# A nanobody against the arsenite efflux metallochaperone ArsD

The starting design is a 122-residue nanobody whose CDR loops lie against a largely helical face of ArsD from Pseudomonadota. The structures and binding effects described here all come from prediction, with no laboratory testing.

Target sequence: MKKLEIYDPAMCCSTGVCGPEVDPVLVQFAADLKWVAEQGVTVQRYNLGQEPQAFAANADVVKQMATGMDRLPVVLVDGEIVSAGIYLTRAQLAHKLGLA

Starting nanobody: QVQLVESGGGVVQAGGSLRLSCAASGSTFGIFMMAWYRQAPGNVRRLVAAIMAENGRTNYEDSVRGRFTISRDNAENTVSLQMNSLKPEDTAIYYCNVLQVFPSRGEAYVSWGQGTQVTVSS

A model of the two together, with the target as the first chain:
Amino acid sequence: MKKLEIYDPAMCCSTGVCGPEVDPVLVQFAADLKWVAEQGVTVQRYNLGQEPQAFAANADVVKQMATGMDRLPVVLVDGEIVSAGIYLTRAQLAHKLGLA
Amino acid sequence: QVQLVESGGGVVQAGGSLRLSCAASGSTFGIFMMAWYRQAPGNVRRLVAAIMAENGRTNYEDSVRGRFTISRDNAENTVSLQMNSLKPEDTAIYYCNVLQVFPSRGEAYVSWGQGTQVTVSS
């Protein structure tokens, strides 16, 4: 429960999410991860555009990707997948981490 | 191991077009995703476009969407990148990438080509 891992797409959706404009969902998620880290959780985040080897090294992430790229982001708590294909809200993160 | 050979790079005027090609040979079983990455001077290598081997679904970096098209020939294990409406900011070394996945063994492997230079002059 003390470790949160996020495997992000390098290329999010086709519109608005990865554009030059700030995406409010991703801005809020980054802020929420900072809050999670402040609660004593180890947060590690991997980006397919930077760290394809990290994706290849996680068999559970590989299984999700075998279904399709829309299964990213994949979120793990203590090595177990808790969500795929969505960015969790702060409340959802807190619940998955037992912080609430 | 898969061997990757890129071709099609070069110098082109802004607004022009190039087509990159990458041929995969050797141990080509389990190809899950074929992709193009690029690295501009002083920057890290970033995903440009990817295509899923099984269903042909594609993903693009936002800055190339509508201008670049990734395609794959499954029979020849060749992936191509058609680059239209090129801009000076597209100048980079372009790398072919293959991700092989063996779900039954929980194994995956990443392979890279040597890269091909694309230079877009204004």
């Amino acid at each position: 429960m003390k470790k949160l891992e996020i495997y992000d797409p390098a290329m999010c959706c086709s519109t608005g999410v990865c554009g030059p404009e700030v995406d409010p969902v991703l801005v809020q998620f980054a802020a929420d991860l900072k809050w999670v880290a402040e609660q004593g959780v180890t947060v590690q985040r991997y980006n397919l555009g930077q760290e394809p080897q990290a994706f290849a090294a996680n068999a559970d992430v590989v299984k999700q990707m075998a279904t399709g790229m829309d299964r990213l982001p994949v979120v793990l708590v203590d090595g177990e997948i808790v969500s795929a294909g969505i960015y969790l809200t702060r409340a959802q993160l807190a619940h998955k981490l037992g912080l609430a | 191991q898969v061997q990757l050979v890129e071709s099609g790079g070069g110098v082109v005027q802004a607004g022009g077009s190039l087509r990159l090609s990458c041929a995969a040979s050797g141990s080509t079983f389990g190809i899950f995703m074929m992709a193009w990455y690029r690295q501009a001077p002083g920057n890290v290598r970033r995903l440009v476009a990817a295509i899923m081997a099984e269903n042909g679904r594609t993903n693009y970096e936002d800055s190339v969407r509508g201008r670049f098209t990734i395609s794959r020939d499954n029979a020849e294990n060749t992936v191509s990148l058609q680059m239209n409406s090129l801009k000076p900011e597209d100048t980079a070394i372009y790398y072919c990438n293959v991700l092989q996945v063996f779900p039954s063994r929980g194994e995956a492997y990443v392979s890279w080509g040597q890269g091909t230079q694309v230079t877009v002059s204004s």

Numbering is sequential along each chain, without an antibody numbering scheme. In CDR3, Val101, Ala108 and Val110 cover the target's Pro52, Gln53, Ala56 and Val62. Phe32 in CDR1 rests on target Met65 and Ala66, while CDR2 reaches Met69 and Met11. Framework residues Tyr37 and Asp62 hydrogen-bond to the target backbone at Leu48 and Gly19.

Each round mutates the baseline, the best design so far. Mutated residues always belong to the nanobody, and the residues they touch belong to ArsD.

## The Pro52 and Gln53 patch

Please excuse the basic question, but what does p.Gly106Val/p.Val110Phe do to affinity? In CDR3, Gly106 grazes target Ala59, and Val110 sits against Pro52 and Gln53. The pair reduces predicted affinity and leaves no reliable pose. Phenylalanine may be too large for valine's place, or a branched residue at 106 may strain the loop.

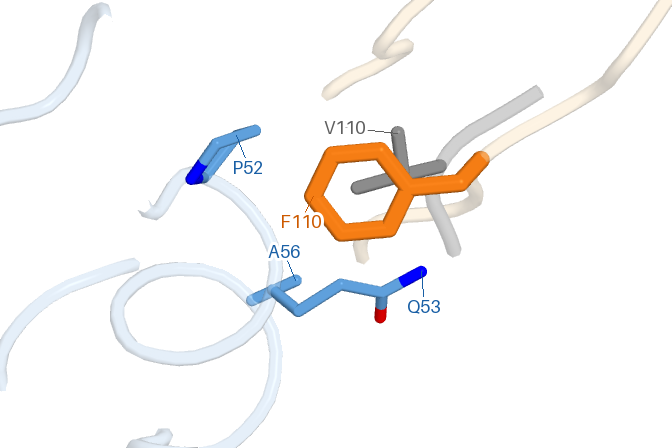
Position 110 with the old valine in gray, the new phenylalanine in orange, and target Pro52, Gln53 and Ala56 in blue. Each close-up shows one of several predicted models, with close polar atoms joined by dashes; the discussion ignores those that don't recur across predictions.

What's the likely effect of p.Met33Trp/p.Val110Tyr? Met33 in CDR1 brushes target Met69, and Val110 covers Pro52 and Gln53. The prediction is a loss in binding, with the placement uncertain. Both mutations add large rings, and either could crowd the interface.

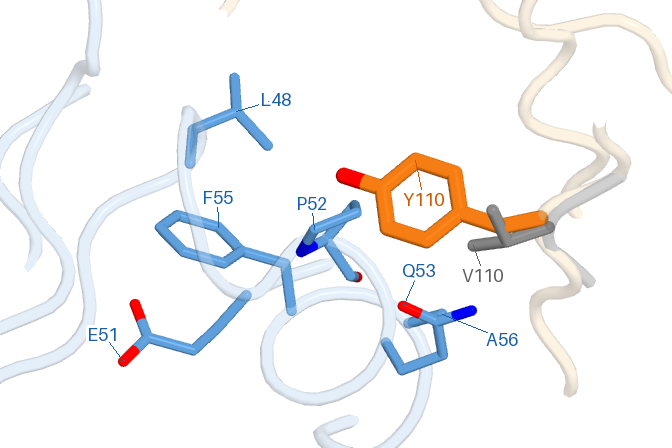
p.Val110Tyr near target Pro52, Gln53 and Ala56, overlaid on the earlier pose.

## The CDR2 edge

Is p.Arg57Glu/p.Leu99Ala something I'd regret ordering? Arg57 in CDR2 just reaches target Asp70, and Leu99 in CDR3 skims Ala56 and Met65. Probably, since predicted binding gets worse and no dependable pose emerges. Glutamate could repel Asp70, while alanine removes much of a hydrophobic side chain.

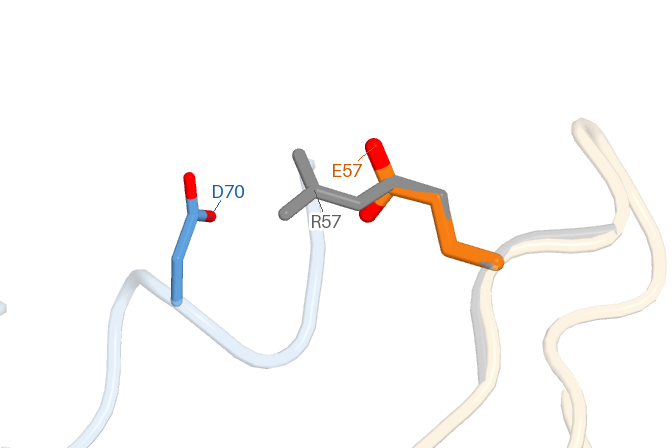
p.Arg57Glu beside target Asp70, overlaid on the earlier pose.

Which way does affinity move with p.Met52Phe/p.Asn59Ile? These CDR2 residues lie against target Met69 and Met11, respectively. It moves downward in the prediction, and the docking is unclear. A rigid ring may fit Met69 less well than flexible methionine, and isoleucine gives up asparagine's hydrogen-bonding ability.

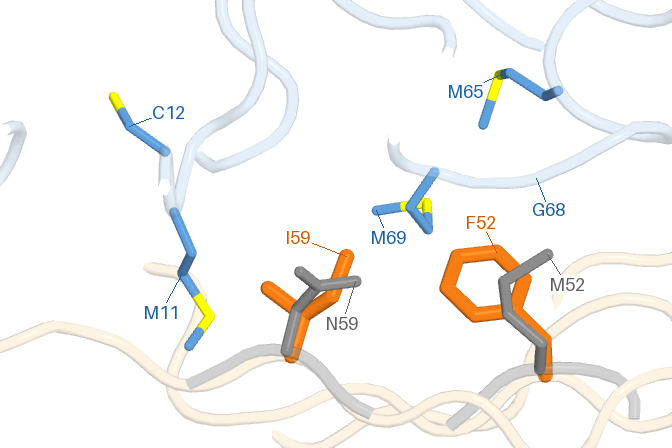
p.Met52Phe/p.Asn59Ile near target Met11 and Met69, overlaid on the earlier pose.

Is p.Glu54Trp/p.Asn59Tyr expected to bind less well than the baseline? In CDR2, Glu54 lightly touches target Ala66, and Asn59 meets Met11. Yes, weaker binding is predicted, without a settled pose. This edge may suit smaller polar side chains better than aromatic ones.

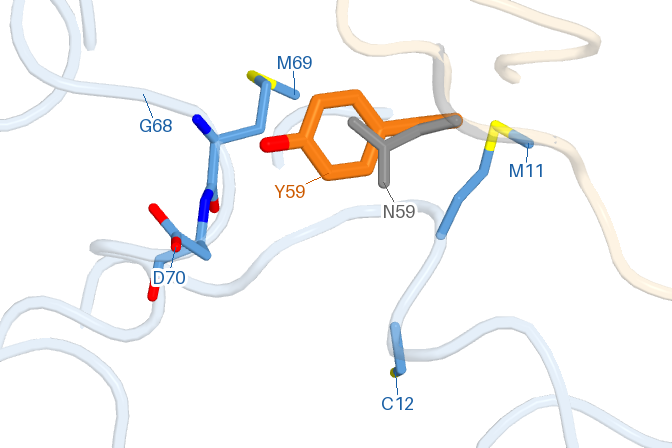
p.Asn59Tyr near target Met11, Cys12 and Met69, overlaid on the earlier pose.

## The surface around Met65

Can you tell me whether p.Phe32Asp/p.Leu99Arg affects binding? Phe32 covers target Met65 and Ala66, and Leu99 grazes Ala56 and Met65. It seems to: predicted binding weakens sharply, and no credible pose remains. Both mutations put charge against a nonpolar surface, where shedding water is probably costly.

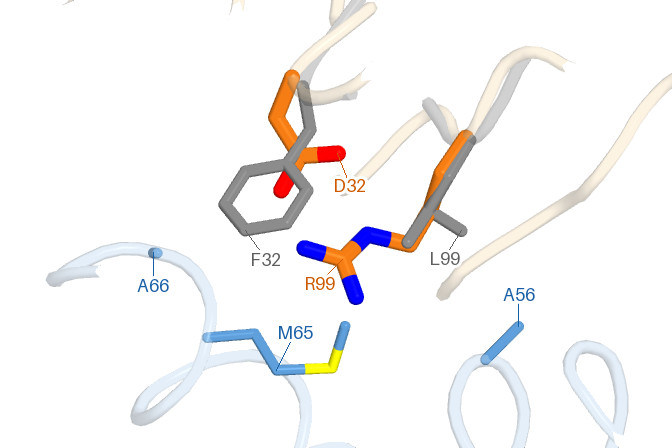
p.Phe32Asp/p.Leu99Arg near target Ala56, Met65 and Ala66, overlaid on the earlier pose.

What does p.Phe32Ile/p.Val110Gln do to affinity? Phe32 leans on target Met65 and Ala66, and Val110 on Pro52 and Gln53. It lowers predicted affinity, leaving the pose in doubt. Isoleucine lacks the ring's broad face, and polar glutamine may be a poorer partner for proline.

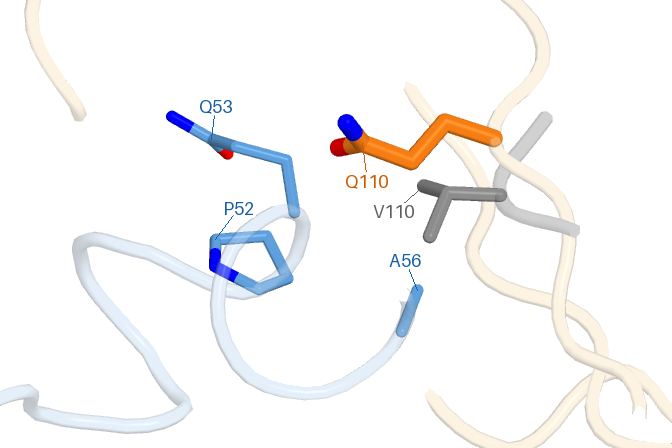
p.Val110Gln beside target Pro52, Gln53 and Ala56.

What is likely to follow from p.Arg57Asn/p.Leu99Pro? Arg57 sits at the fringe of target Asp70, and Leu99 at that of Ala56 and Met65. A loss in binding is predicted, with no trustworthy placement. Asparagine removes a possible charge attraction, and proline could distort the base of CDR3.

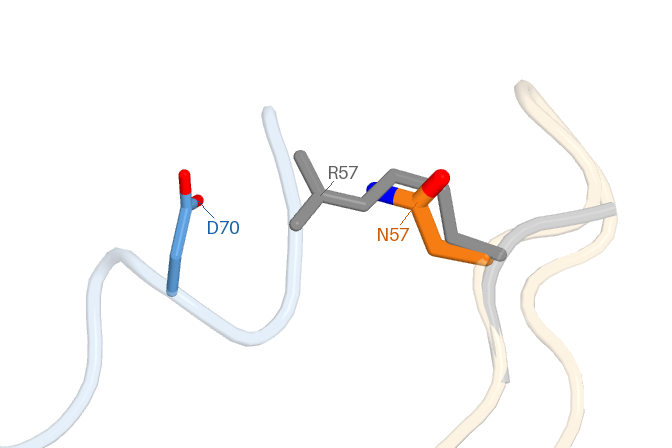
p.Arg57Asn beside target Asp70, overlaid on the earlier pose.

Would I regret ordering p.Leu99Glu/p.Pro103Ala? Leu99 brushes target Ala56 and Met65, while Pro103 in CDR3 brushes Lys63. Probably, as predicted binding is far worse and the pose unresolved. Charge at 99 is again a suspect, though this round cannot separate the two mutations.

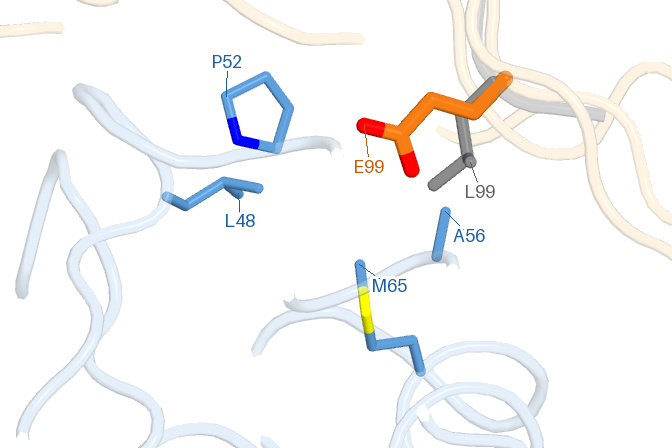
p.Leu99Glu among target Leu48, Pro52, Ala56 and Met65, overlaid on the earlier pose.

## CDR3 along Ala56 and Val62

In which direction does affinity move with p.Pro103Ala/p.Gly106Thr? Pro103 and Gly106 make only glancing contact with target Lys63 and Ala59, respectively. It moves upward in the prediction, and this becomes the baseline. Thr106 rests on Val62 and Lys63, and Ala103 grazes Ala66. Nanobody Glu54 and Asn55 now meet Met69, and Val101 gains Met65. The altered loop may seat the whole binder better. Since Ala103 is tolerated here, Glu99 looks the likelier cause of the previous round's loss.

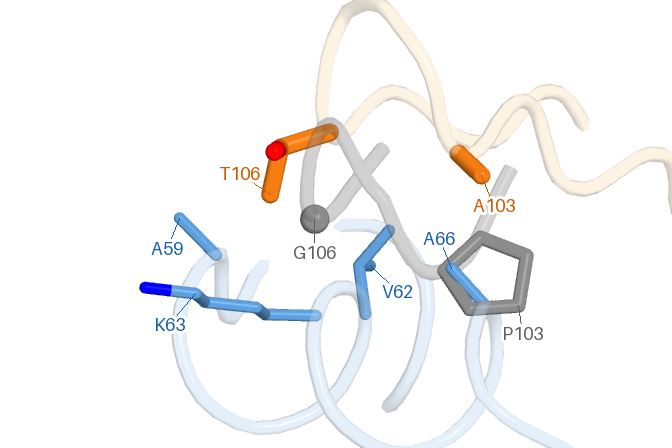
p.Pro103Ala/p.Gly106Thr with target Ala59, Val62, Lys63 and Ala66, the old binder overlaid on the new pose.

Is weaker binding predicted for p.Glu107Arg/p.Ala108Gly? In CDR3, Glu107 skims target Val62, and Ala108 sits on Ala56 and Val62. No, better binding is expected, and both mutations are carried forward. Gly108 forms a backbone-to-backbone hydrogen bond with Ala56, while Arg107 only brushes Gln53, Ala56 and Val62. Val101 gains packing on Val62, and Thr106 loses it on Lys63. Dropping alanine's methyl plausibly lets the backbones approach, although arginine may contribute too.

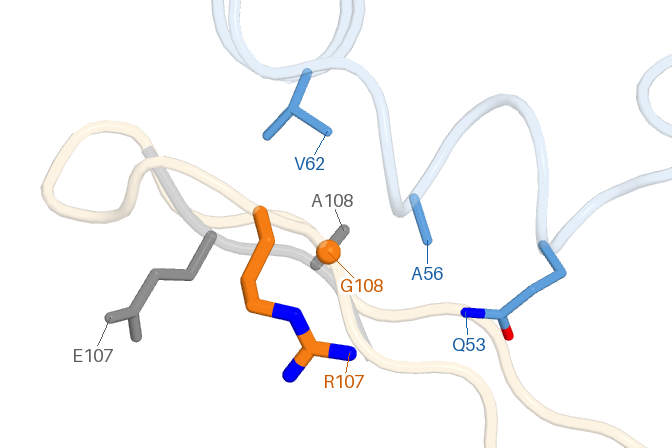
p.Glu107Arg/p.Ala108Gly beside target Gln53, Ala56 and Val62.

Does p.Leu99Arg/p.Val101Ile affect binding? Leu99 now lightly touches target Leu48, Pro52, Ala56 and Met65, while Val101 fits against Val62, Met65 and Ala66. It seems to: predicted binding falls steeply, with no reliable docking. Every variant with a charge at 99 fares this badly, which suggests that its mostly nonpolar surroundings cannot accommodate one.

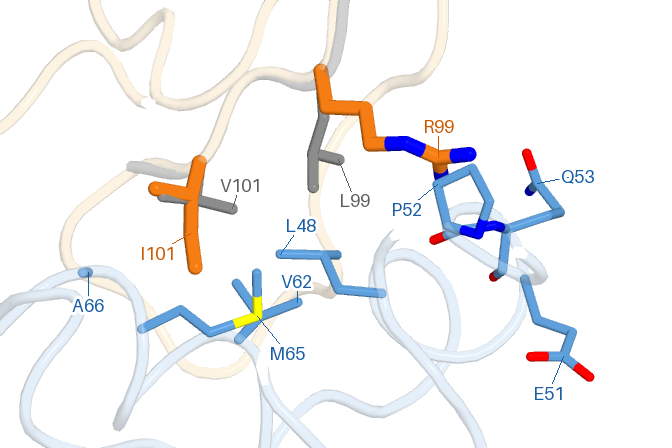
p.Leu99Arg/p.Val101Ile near target Leu48, Pro52, Val62 and Met65, overlaid on the earlier pose.

And what does p.Phe29Ser/p.Val101Ile do to affinity? Phe29 in CDR1 has no lasting target contact, and Val101 lies on Val62, Met65 and Ala66. The pair raises predicted affinity and becomes the baseline. Ile101 keeps the same partners, and Ser29 stays clear of the target, so the contacts do not explain the gain. Isoleucine may fill the space better, or serine may act through CDR1's shape. The result also points to Arg99 as the previous round's problem.

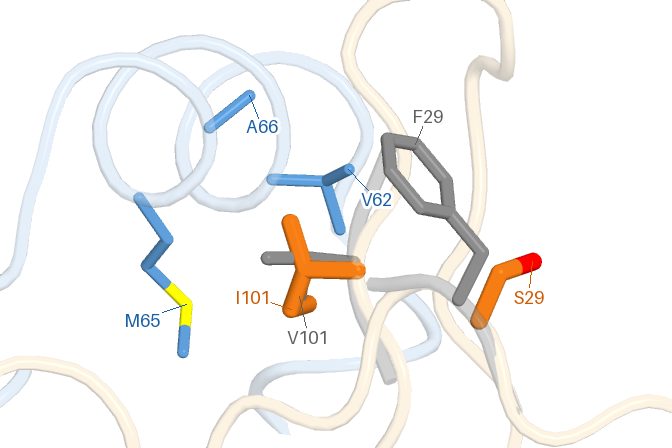
p.Phe29Ser/p.Val101Ile with target Val62, Met65 and Ala66.

## Met69 and the neighboring helical face

What effect is likely from p.Phe32Leu/p.Arg57Leu? Phe32 now spans target Leu48, Met65 and Met69, while Arg57 has no persistent contact. A large loss in binding is predicted. The pose shifts, with Leu32 on Val62, Met65 and Ala66 and Leu57 still making no steady contact. Met33 loses target Leu48, and Glu54 loses its hydrogen bond to the Met69 backbone. New framework contacts do not make up for this, suggesting that the ring helps hold the binder's orientation.

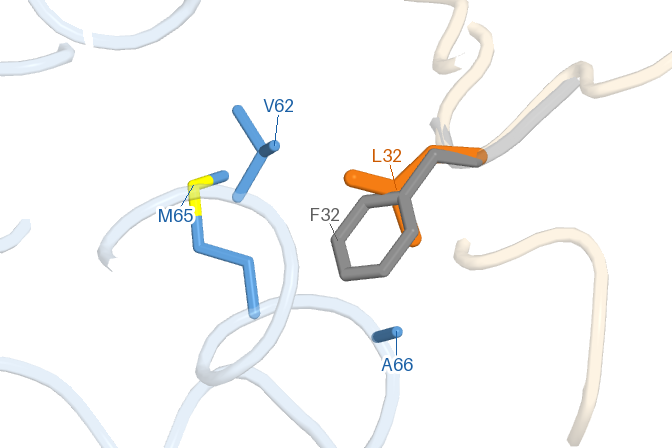
p.Phe32Leu with target Val62, Met65 and Ala66, the old binder overlaid on the new pose.

Is p.Glu54Thr/p.Asn97Ile an order I'd regret? Glu54 lies against target Met69 and hydrogen-bonds to its backbone, while Asn97 in CDR3 grazes Pro52. Probably, because predicted binding is much worse. Ile97 packs against Pro52, but Thr54 merely brushes Ala66. The binder shifts, with Phe32 leaving Leu48 and Met69 for Ala66, and framework Arg46 bonding to the target's Cys12 backbone. Threonine may be too short to hold Met69, or Ile97 may push the binder aside.

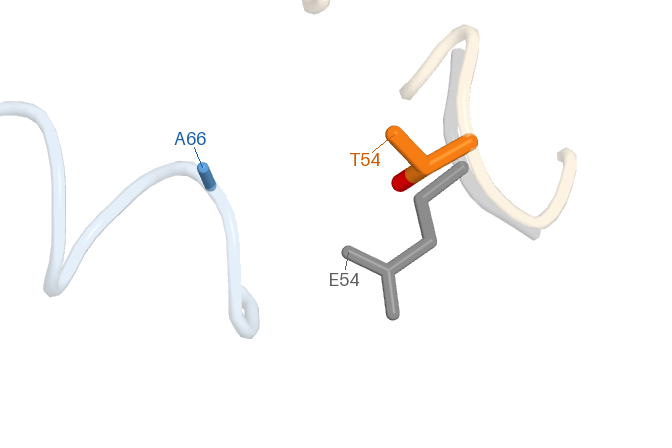
p.Glu54Thr near target Ala66, the old binder overlaid on the new pose.

Where does affinity go with p.Ile101Thr/p.Thr106Ala? Ile101 covers target Val62, Met65 and Ala66, and Thr106 now only skims Asn58, Ala59 and Val62. It goes far downward in the prediction. Thr101 retains only Val62, Ala106 just reaches Ala59, and Glu54 and Asn55 lose their packing on Met69. A smaller, more polar residue at 101 probably covers this hydrophobic patch poorly, though both mutations remove bulk.

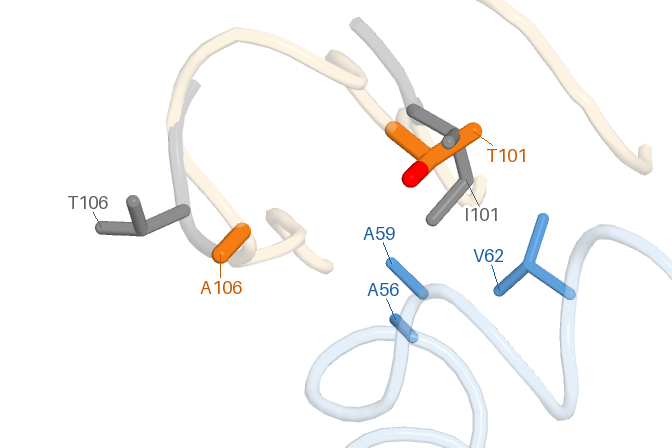
p.Ile101Thr/p.Thr106Ala with target Ala56, Ala59 and Val62, the old binder overlaid on the new pose.

Is p.Ala103Leu/p.Gly108Tyr expected to bind less well than the baseline? Ala103 brushes target Ala66, and Gly108 makes the backbone hydrogen bond to Ala56. Yes, much weaker binding is predicted, and no convincing pose forms. Tyrosine likely blocks the close backbone approach, and leucine may add crowding.

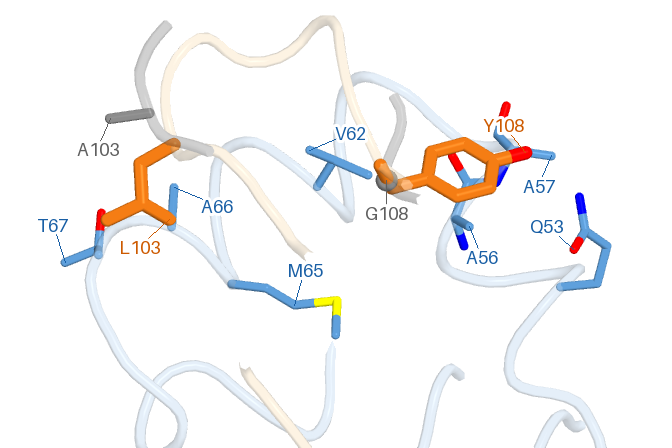
p.Ala103Leu/p.Gly108Tyr near target Ala56, Val62 and Ala66, overlaid on the earlier pose.

Can you say whether p.Met52Val/p.Thr106Phe affects binding? Met52 rests on target Met69, and Thr106 grazes Asn58, Ala59 and Val62. It seems to: predicted binding weakens greatly. Val52 still meets Met69, and Phe106 settles on Ala59 and Lys63. However, Glu54 and Asn55 no longer pack against Met69, and Phe32 loses Leu48. Either size change could disturb the seating enough to outweigh the ring's new contacts.

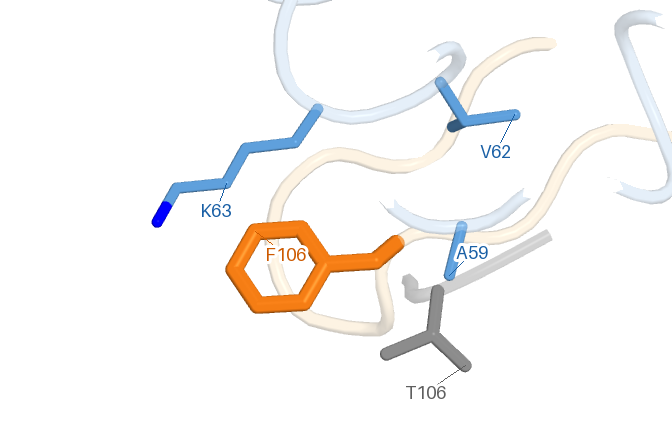
p.Thr106Phe beside target Ala59, Val62 and Lys63.

## The whole interface

The best design carries p.Phe29Ser/p.Val101Ile/p.Pro103Ala/p.Gly106Thr/p.Glu107Arg/p.Ala108Gly. It is predicted to bind far better than the start, with moderate confidence in the modelled interface.

Final nanobody: QVQLVESGGGVVQAGGSLRLSCAASGSTSGIFMMAWYRQAPGNVRRLVAAIMAENGRTNYEDSVRGRFTISRDNAENTVSLQMNSLKPEDTAIYYCNVLQIFASRTRGYVSWGQGTQVTVSS

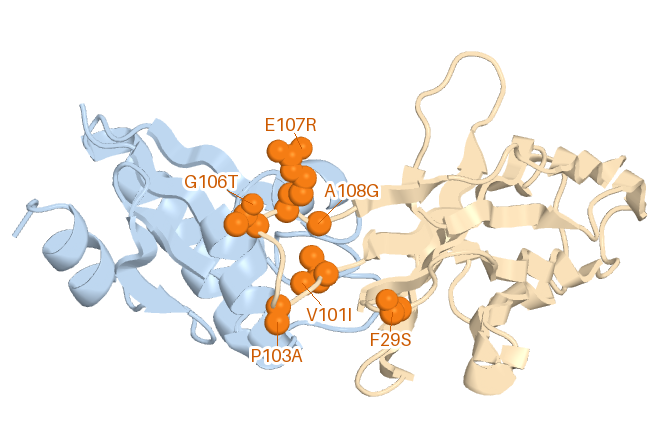
The final complex, with ArsD pale blue, the nanobody pale orange, and side chains that differ from the start as orange spheres.

What does ArsD want from a binder? Mutations come in pairs throughout, so single-position preferences are inferences. The predictions favor a hydrophobic center, with aromatic Phe32 across target Leu48, Met65 and Met69, Ile101 on Val62, Met65 and Ala66, and uncharged Leu99 nearby. They favor compact residues in CDR3: Gly108 for the backbone bond to target Ala56, Val110 on Pro52 and Gln53, and Ala103 and Thr106 along the loop.

In CDR2, they favor flexible Met52 and polar Glu54 and Asn55 around target Met69, with Glu54 bonding to its backbone. Nanobody Asn59, Tyr37 and Asp62 supply hydrogen bonds to the target backbone at Ala10, Gly49 and Gly19, respectively.

The predictions argue against charge at 99, replacing the ring at 32, shortening Glu54 or Ile101, and placing aromatic bulk at 106, 108 or 110. A new local contact appears to be a poor trade when it loosens the hold on the target's Leu48 and Met69.